How does a small helical protein grip a surface crowded with carboxylates and polar groups that water already satisfies? This is the problem posed by the target, a transcription regulator from Halobacteria (possibly a single domain of it), to a 72-residue minibinder. All structures and outcomes here come from comparing computed models, not from measurement.

Target sequence: MKRNTPDSEWSTAEKEILDATYSALLKHGYADLSITRIGEELDKSNSSIYHHYDTKTDLLNTLLEFTIDQFMLQIKTQPTNDPAEELNTLLTDLLPPDASERPQLQVVLVCFRSQAVSDEEVRAQFTQIDQRLAATIQEIIRRGISQGVFREVDASQVTEHLLAMITGVAHNSLTTDRDDAASLARASVASYIESELKQSG

Starting binder: GDDDLSDEDKPAIRKRKMRRRARAALYRYAKLRQRGEVTDEFKEELREIKEEFLATGNSEEYLIDLFRDFLQ

This is the structural model for those sequences.
Amino acid sequence: MKRNTPDSEWSTAEKEILDATYSALLKHGYADLSITRIGEELDKSNSSIYHHYDTKTDLLNTLLEFTIDQFMLQIKTQPTNDPAEELNTLLTDLLPPDASERPQLQVVLVCFRSQAVSDEEVRAQFTQIDQRLAATIQEIIRRGISQGVFREVDASQVTEHLLAMITGVAHNSLTTDRDDAASLARASVASYIESELKQSG
Amino acid sequence: GDDDLSDEDKPAIRKRKMRRRARAALYRYAKLRQRGEVTDEFKEELREIKEEFLATGNSEEYLIDLFRDFLQ
């Protein structure tokens, strides 16, 4: 049961403009981005972009919305009878891949997160996704407690701990050349679930 | 131009822009509600946003999901 719009609502033409926006963002940085520079990536006139997007801000917010839709689809889990494995899979899917890869979706999310400090629309989008992720994690934890798989822990406190870890690792992995951060975080998730959450066998 | 978005793309763009407005409004509502500071003027703004949201073809179910995300 999905809570967001399926990716089929994004036309090929929109995806091309958004891909060009991403490319221009990487080449020029957030502060120096312009519709002209985005048009250069498309090899198209600025007027064709302005036909559908009023401002650079509108286009950047649309890129963020697209990215969030795609990211949420990629991390969607299938409910199972094994809450510990379900939690491990969800958390490790939220972590970036090996440092030699820089996936567009996670790069965009890291680029935009600091904008939430001063941009209310960006902050609302990150508030929504973080609250949805928190609710998803809490549901898995509470179900594991109910089934006797997990110990009686404070699901809300554990959830905030895990989100902070994931957010920090994603940020560091994508903004520094620390090659081991994601793999060490995956090991840390597995160890945490085994030693701090699971009931002793 | 020959690379312009088609007329078919415009309804989806309007829907997403309206979703963005609704999200921001619900975010503000949730903050004000926690402090007991929701005014009648803001409730009227929310009603107008809901009307426009549905008029652009967005579903009430999507709006309920947004509400749920902010008002847990």

Every change is made to the binder, and each mutant is built on and compared with the current lead, the best design so far.

## Mutant 1

Problem: In helix 1, Arg16 forms a salt bridge with target Glu14, and Arg20 with target Asp58 and Glu65. What do Arg16Phe and Arg20Leu do together?

Solution: They are predicted to impair binding, and no reliable pose emerges. Hydrophobic groups probably suit these acids poorly, though neither change is isolated.

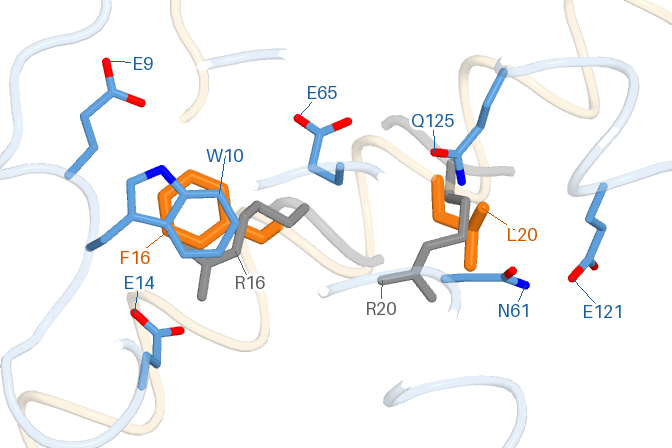
Arg16Phe and Arg20Leu, with old side chains gray, new ones orange, and target residues, including Glu14 and Glu65, blue. These views use one predicted model apiece and draw its polar contacts as dashes; a bond that most other predictions lack is treated as absent in the text.

## Mutant 2

Problem: Asp3, in the opening loop, pairs with target Lys44. How does the longer acid of Asp3Glu fare?

Solution: It is predicted to be tolerated, but is not kept. Glu3 finds no lasting partner, suggesting that this salt bridge matters little.

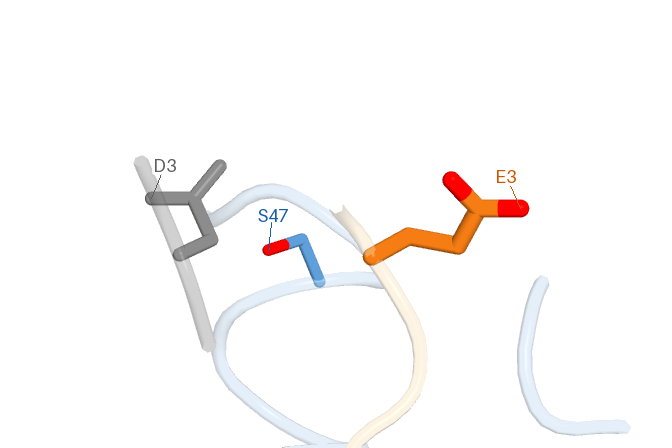
Asp3Glu near target Ser47, with the old binder laid onto the new pose.

## Mutant 3

Problem: Arg23 in helix 1 lies against target Ala124 and Gln125 and hydrogen-bonds to target Gln128, which binder Leu66 in helix 3 grazes. What follows from Arg23Ala with Leu66Phe?

Solution: The modelled interaction gets far weaker, and the binder cannot be placed with confidence. Losing the arginine's contacts is a plausible cause, but the bulkier Phe66 may contribute.

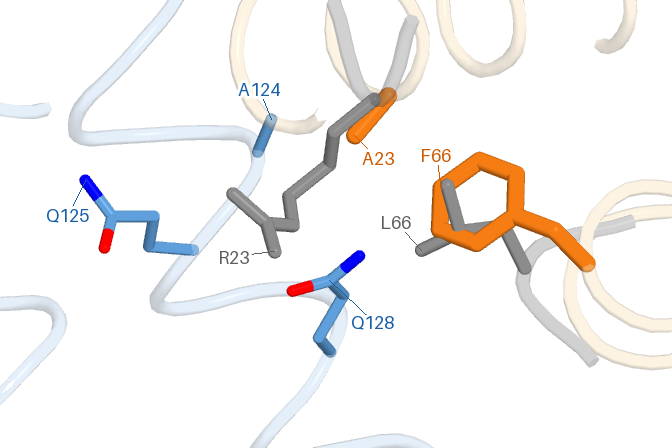
Arg23Ala and Leu66Phe with target Ala124, Gln125 and Gln128.

## Mutant 4

Problem: Ala24 in helix 1 just reaches target Glu121 and Ala124. What does Ala24Leu do?

Solution: It is expected to enhance affinity greatly, and this mutant becomes the current lead. Leu24 rests against target Glu120, probably covering the hydrocarbon part of that side chain. This apparently outweighs losses elsewhere, including the salt bridge from binder Lys17 to target Asp54.

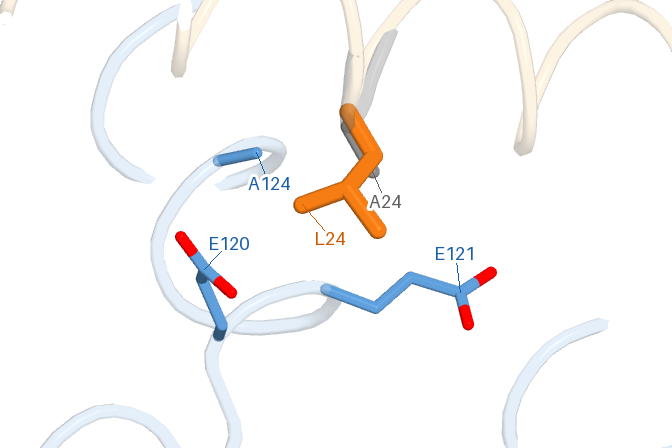
Ala24Leu with target Glu120, Glu121 and Ala124.

## Mutant 5

Problem: Neither Pro11 in helix 1 nor Lys50 in helix 2 keeps contact with the target. Do Pro11Gln and Lys50Glu matter?

Solution: Together they are predicted to improve binding, and both join the current lead. Neither new residue gains a steady partner, but the pose shifts, bringing binder Leu5 against target His51 and binder Asp9 away from target Glu14. Removing proline may steady the helix, though neither change can be credited alone.

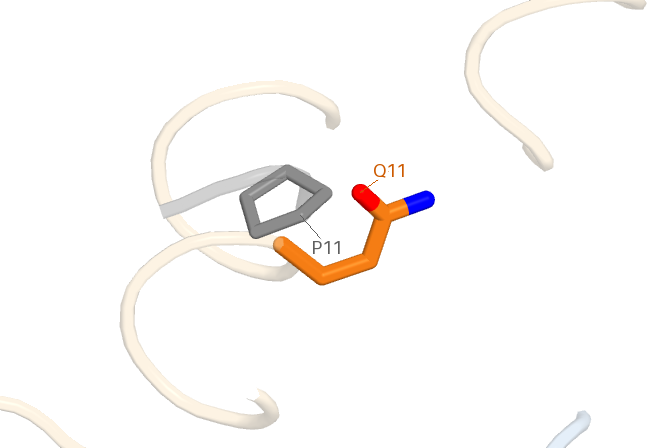
Pro11Gln, with no target residue near enough to draw.

## Mutant 6

Problem: Arg20 pairs with target Asp58 and Glu65 and hydrogen-bonds to target Thr62. What happens when Arg20Glu reverses its charge?

Solution: The modelled interaction gets weaker. Glu20 sits near target Glu65 and Glu121, where like charges probably repel.

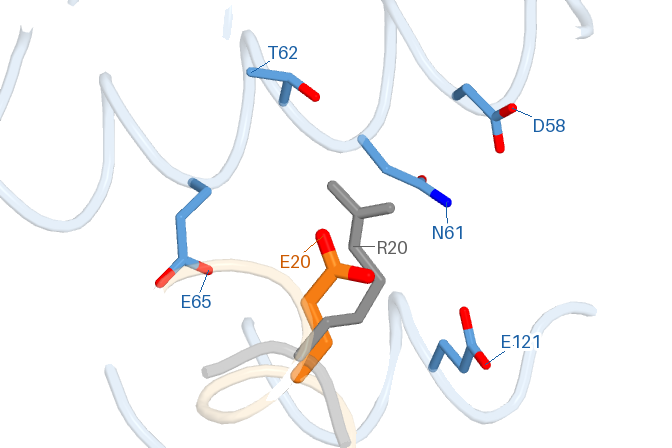
Arg20Glu with target Asp58, Thr62, Glu65 and Glu121.

## Mutant 7

Problem: Arg19 in helix 1 forms salt bridges with target Glu9 and Glu65. How does Arg19Leu fare?

Solution: It is predicted to be severely damaging. Leu19 still touches target Glu65, but both bridges vanish and the pose shifts. The likely cost is the loss of positive charge beside an acidic patch.

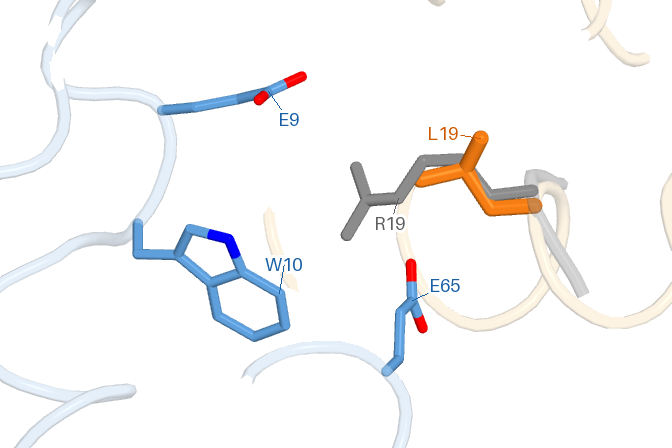
Arg19Leu with target Glu9, Trp10 and Glu65.

## Mutant 8

Problem: Arg16 now pairs with target Glu14 and Asp58 and hydrogen-bonds to the target's His52 backbone. Binder Asp69 in helix 3 engages target Gln128 and Arg132. What do Arg16Ala and Asp69Thr do?

Solution: A large drop in affinity is expected. Ala16 scarcely reaches the target, while Thr69 leans on target Thr127 and Gln128. Both positions lose salt bridges, so either could be responsible.

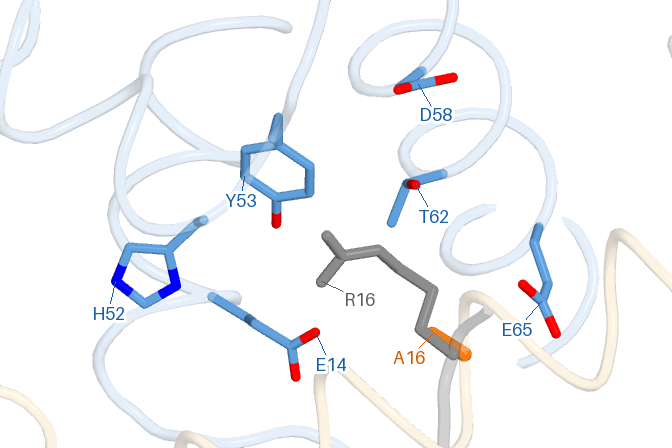
Arg16Ala with target Glu14, His52, Tyr53 and Asp58.

## Mutant 9

Problem: Asp3 now brushes target His51, and Phe70 in helix 3 lies across target Thr127 and Gln128. What comes of Asp3His with Phe70Asp?

Solution: The pair is predicted to impair binding sharply. The pose moves, the backbone of His3 hydrogen-bonds to target Ser48, and Asp70 holds no contact. Lost aromatic packing is a likely cause, though this mutant does not isolate it.

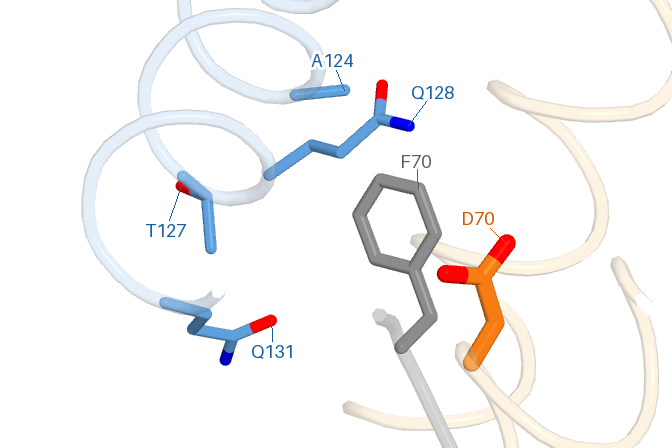
Phe70Asp with target Ala124, Thr127, Gln128 and Gln131.

## Mutant 10

Problem: Phe70His alone puts a smaller, polar ring where phenylalanine meets target Thr127 and Gln128. What is the effect?

Solution: It is expected to reduce affinity. His70 keeps only target Gln128, suggesting that a larger nonpolar ring covers this patch better.

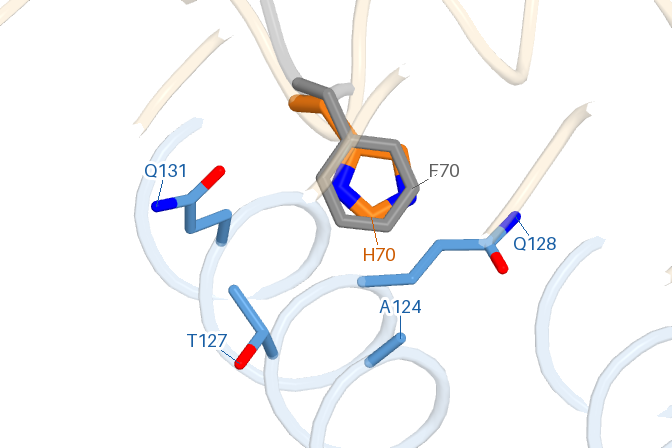
Phe70His with target Thr127 and Gln128.

## Mutant 11

Problem: Gln72, at the binder's tail, skims target Gln131. What does shortening it through Gln72Asn do?

Solution: Predicted binding is essentially unchanged, and the current lead stays. Asn72 only grazes target Ala135, so the position seems peripheral.

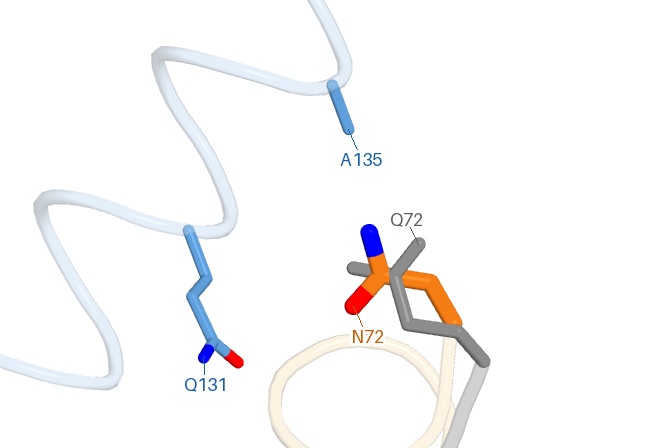
Gln72Asn with target Gln131 and Ala135.

## Mutant 12

Problem: Leu24 rests on target Glu120. How does Leu24Pro compare?

Solution: The modelled interaction gets much weaker. Pro24 touches target Glu121 instead, and binder Arg16 loses its bridge to target Asp58. Proline has less reach and no backbone NH, so it probably both reduces packing and distorts helix 1.

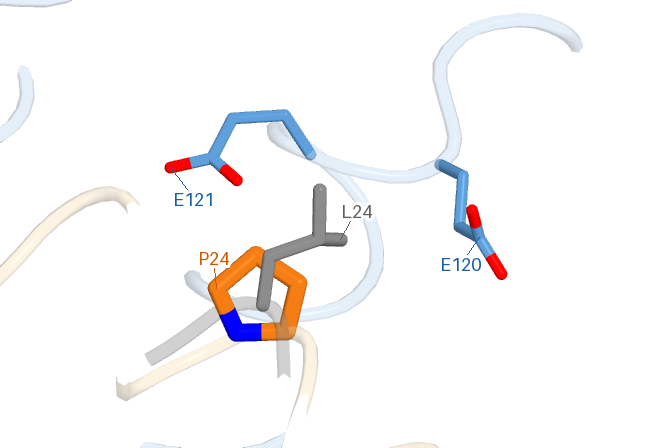
Leu24Pro with target Glu120 and Glu121.

## Mutant 13

Problem: Asp3 lightly touches target His51, while Lys15 in helix 1 pairs with target Glu9. What do Asp3Glu and Lys15Arg bring?

Solution: They are predicted to be neutral and are not carried forward. Glu3 stays marginal, and Arg15 merely brushes target Ser8 and Glu9, so the lysine's bridge appears dispensable.

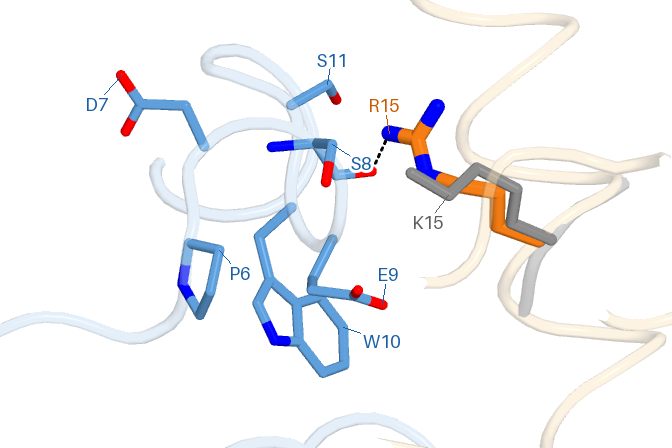
Lys15Arg with target Ser8, Glu9 and their neighbours.

## Mutant 14

Problem: Arg19 bridges target Glu9 and Glu65. What happens with Arg19Lys?

Solution: The change is predicted to be tolerated, and the current lead stands. Lys19 makes no persistent contact. Given the leucine result, positive charge near these acids may matter more than particular salt bridges.

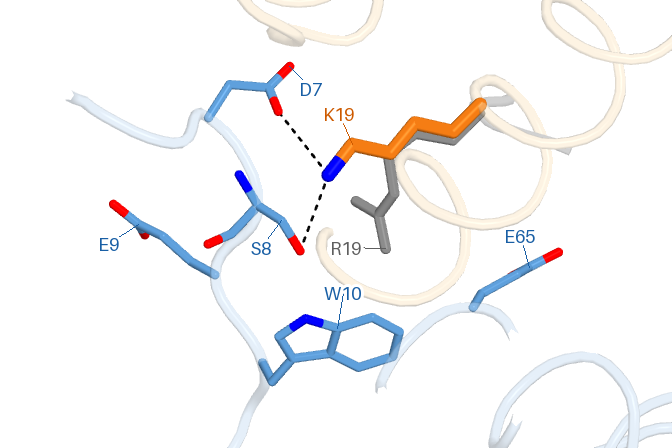
Arg19Lys with target Glu9, Trp10 and Glu65.

## Mutant 15

Problem: Arg16 reaches the target's Glu14, His52, Tyr53, Asp58 and Thr62. What does Arg16Leu do by itself?

Solution: It is predicted to impair binding. Leu16 settles against target Trp10, which apparently cannot make up for the lost salt bridges and hydrogen bonds. This fits both earlier mutants lacking Arg16.

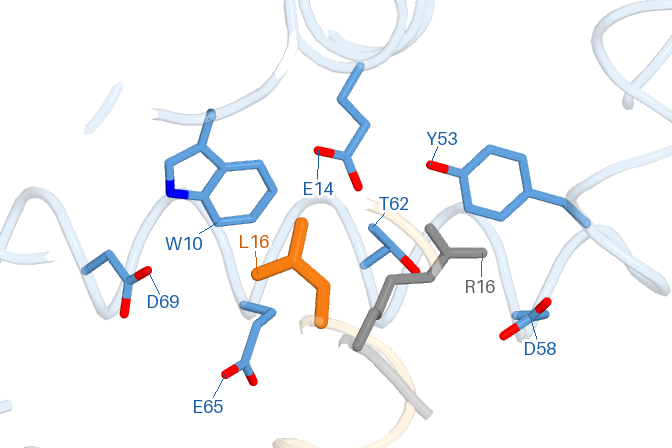
Arg16Leu with target Trp10, Glu14, Tyr53 and Asp58.

## Mutant 16

Problem: Arg23 lies along target Ala124 and Gln125 and hydrogen-bonds to target Gln128. How does Arg23Tyr fare?

Solution: It is expected to reduce affinity greatly. Tyr23 touches target Ala124 and Gln128 without the hydrogen bond, and the pose shifts. Arginine's flexible reach and charged tip seem important, and the earlier alanine lacks both too.

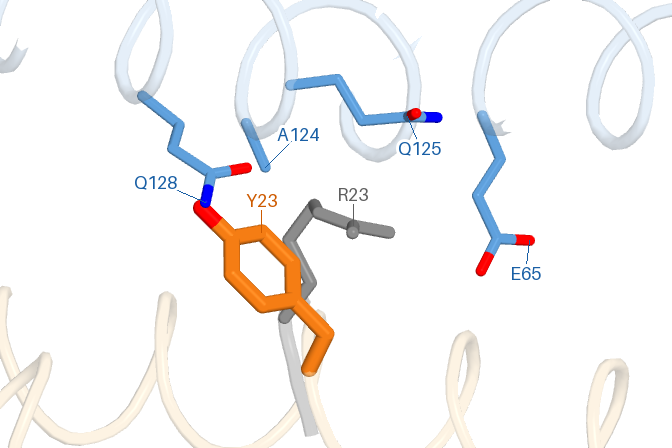
Arg23Tyr with target Glu65, Ala124, Gln125 and Gln128.

## Mutant 17

Problem: Arg20 bridges target Asp58 and Glu65 and also contacts target Thr62 and Glu121. What does Arg20His do?

Solution: It is predicted to be advantageous and joins the current lead. His20 sits against target Thr62 and hydrogen-bonds to target Glu65, while binder Arg19 and Tyr62 gain contact with target Thr5. A compact hydrogen-bond donor may fit best here, a role that neither glutamate nor leucine can fill.

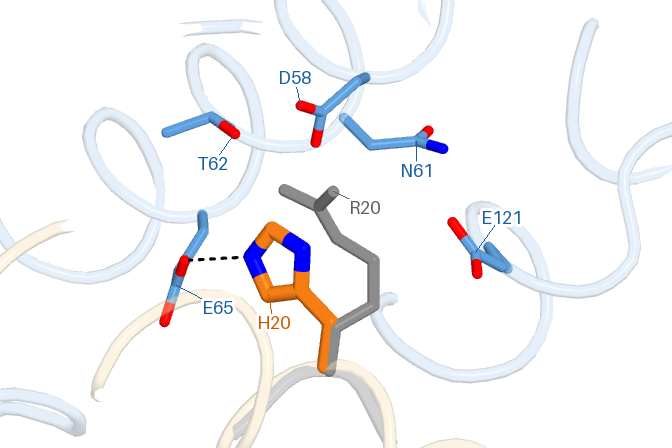
Arg20His with target Asp58, Thr62, Glu65 and Glu121.

## What this target wants

The best design overall is mutant 17, which carries Pro11Gln, Arg20His, Ala24Leu and Lys50Glu. It is predicted to bind far better than the starting binder, with a confidently modelled interface.

Final binder: GDDDLSDEDKQAIRKRKMRHRARLALYRYAKLRQRGEVTDEFKEELREIEEEFLATGNSEEYLIDLFRDFLQ

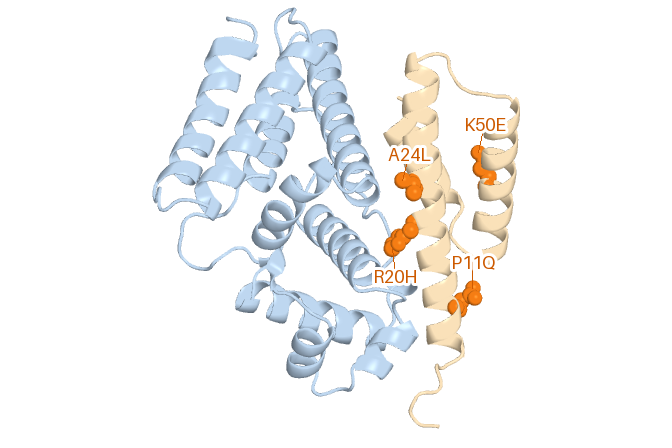
The final complex, with the target pale blue, the binder pale orange and the changed side chains as orange spheres.

The predictions favor an interface carried mainly by binder helix 1. They call for arginine at 16 to engage target Glu14 and Asp58, a positive charge at 19, histidine at 20 beside target Thr62 and Glu65, and arginine at 23 to reach target Gln128.

They also favor nonpolar cover for polar target side chains: leucine at binder position 24 against target Glu120, and phenylalanine at 70 over target Thr127 and Gln128. Binder Tyr27 and Asp69 make contacts nearby but are never changed alone. Binder Gln11 and Glu50 are favored as a pair, while positions 3, 15 and 72 tolerate conservative changes.

The models argue against hydrophobic replacements at binder positions 16 and 19, an acid at 20, tyrosine at 23, proline at 24, and smaller polar side chains at 70.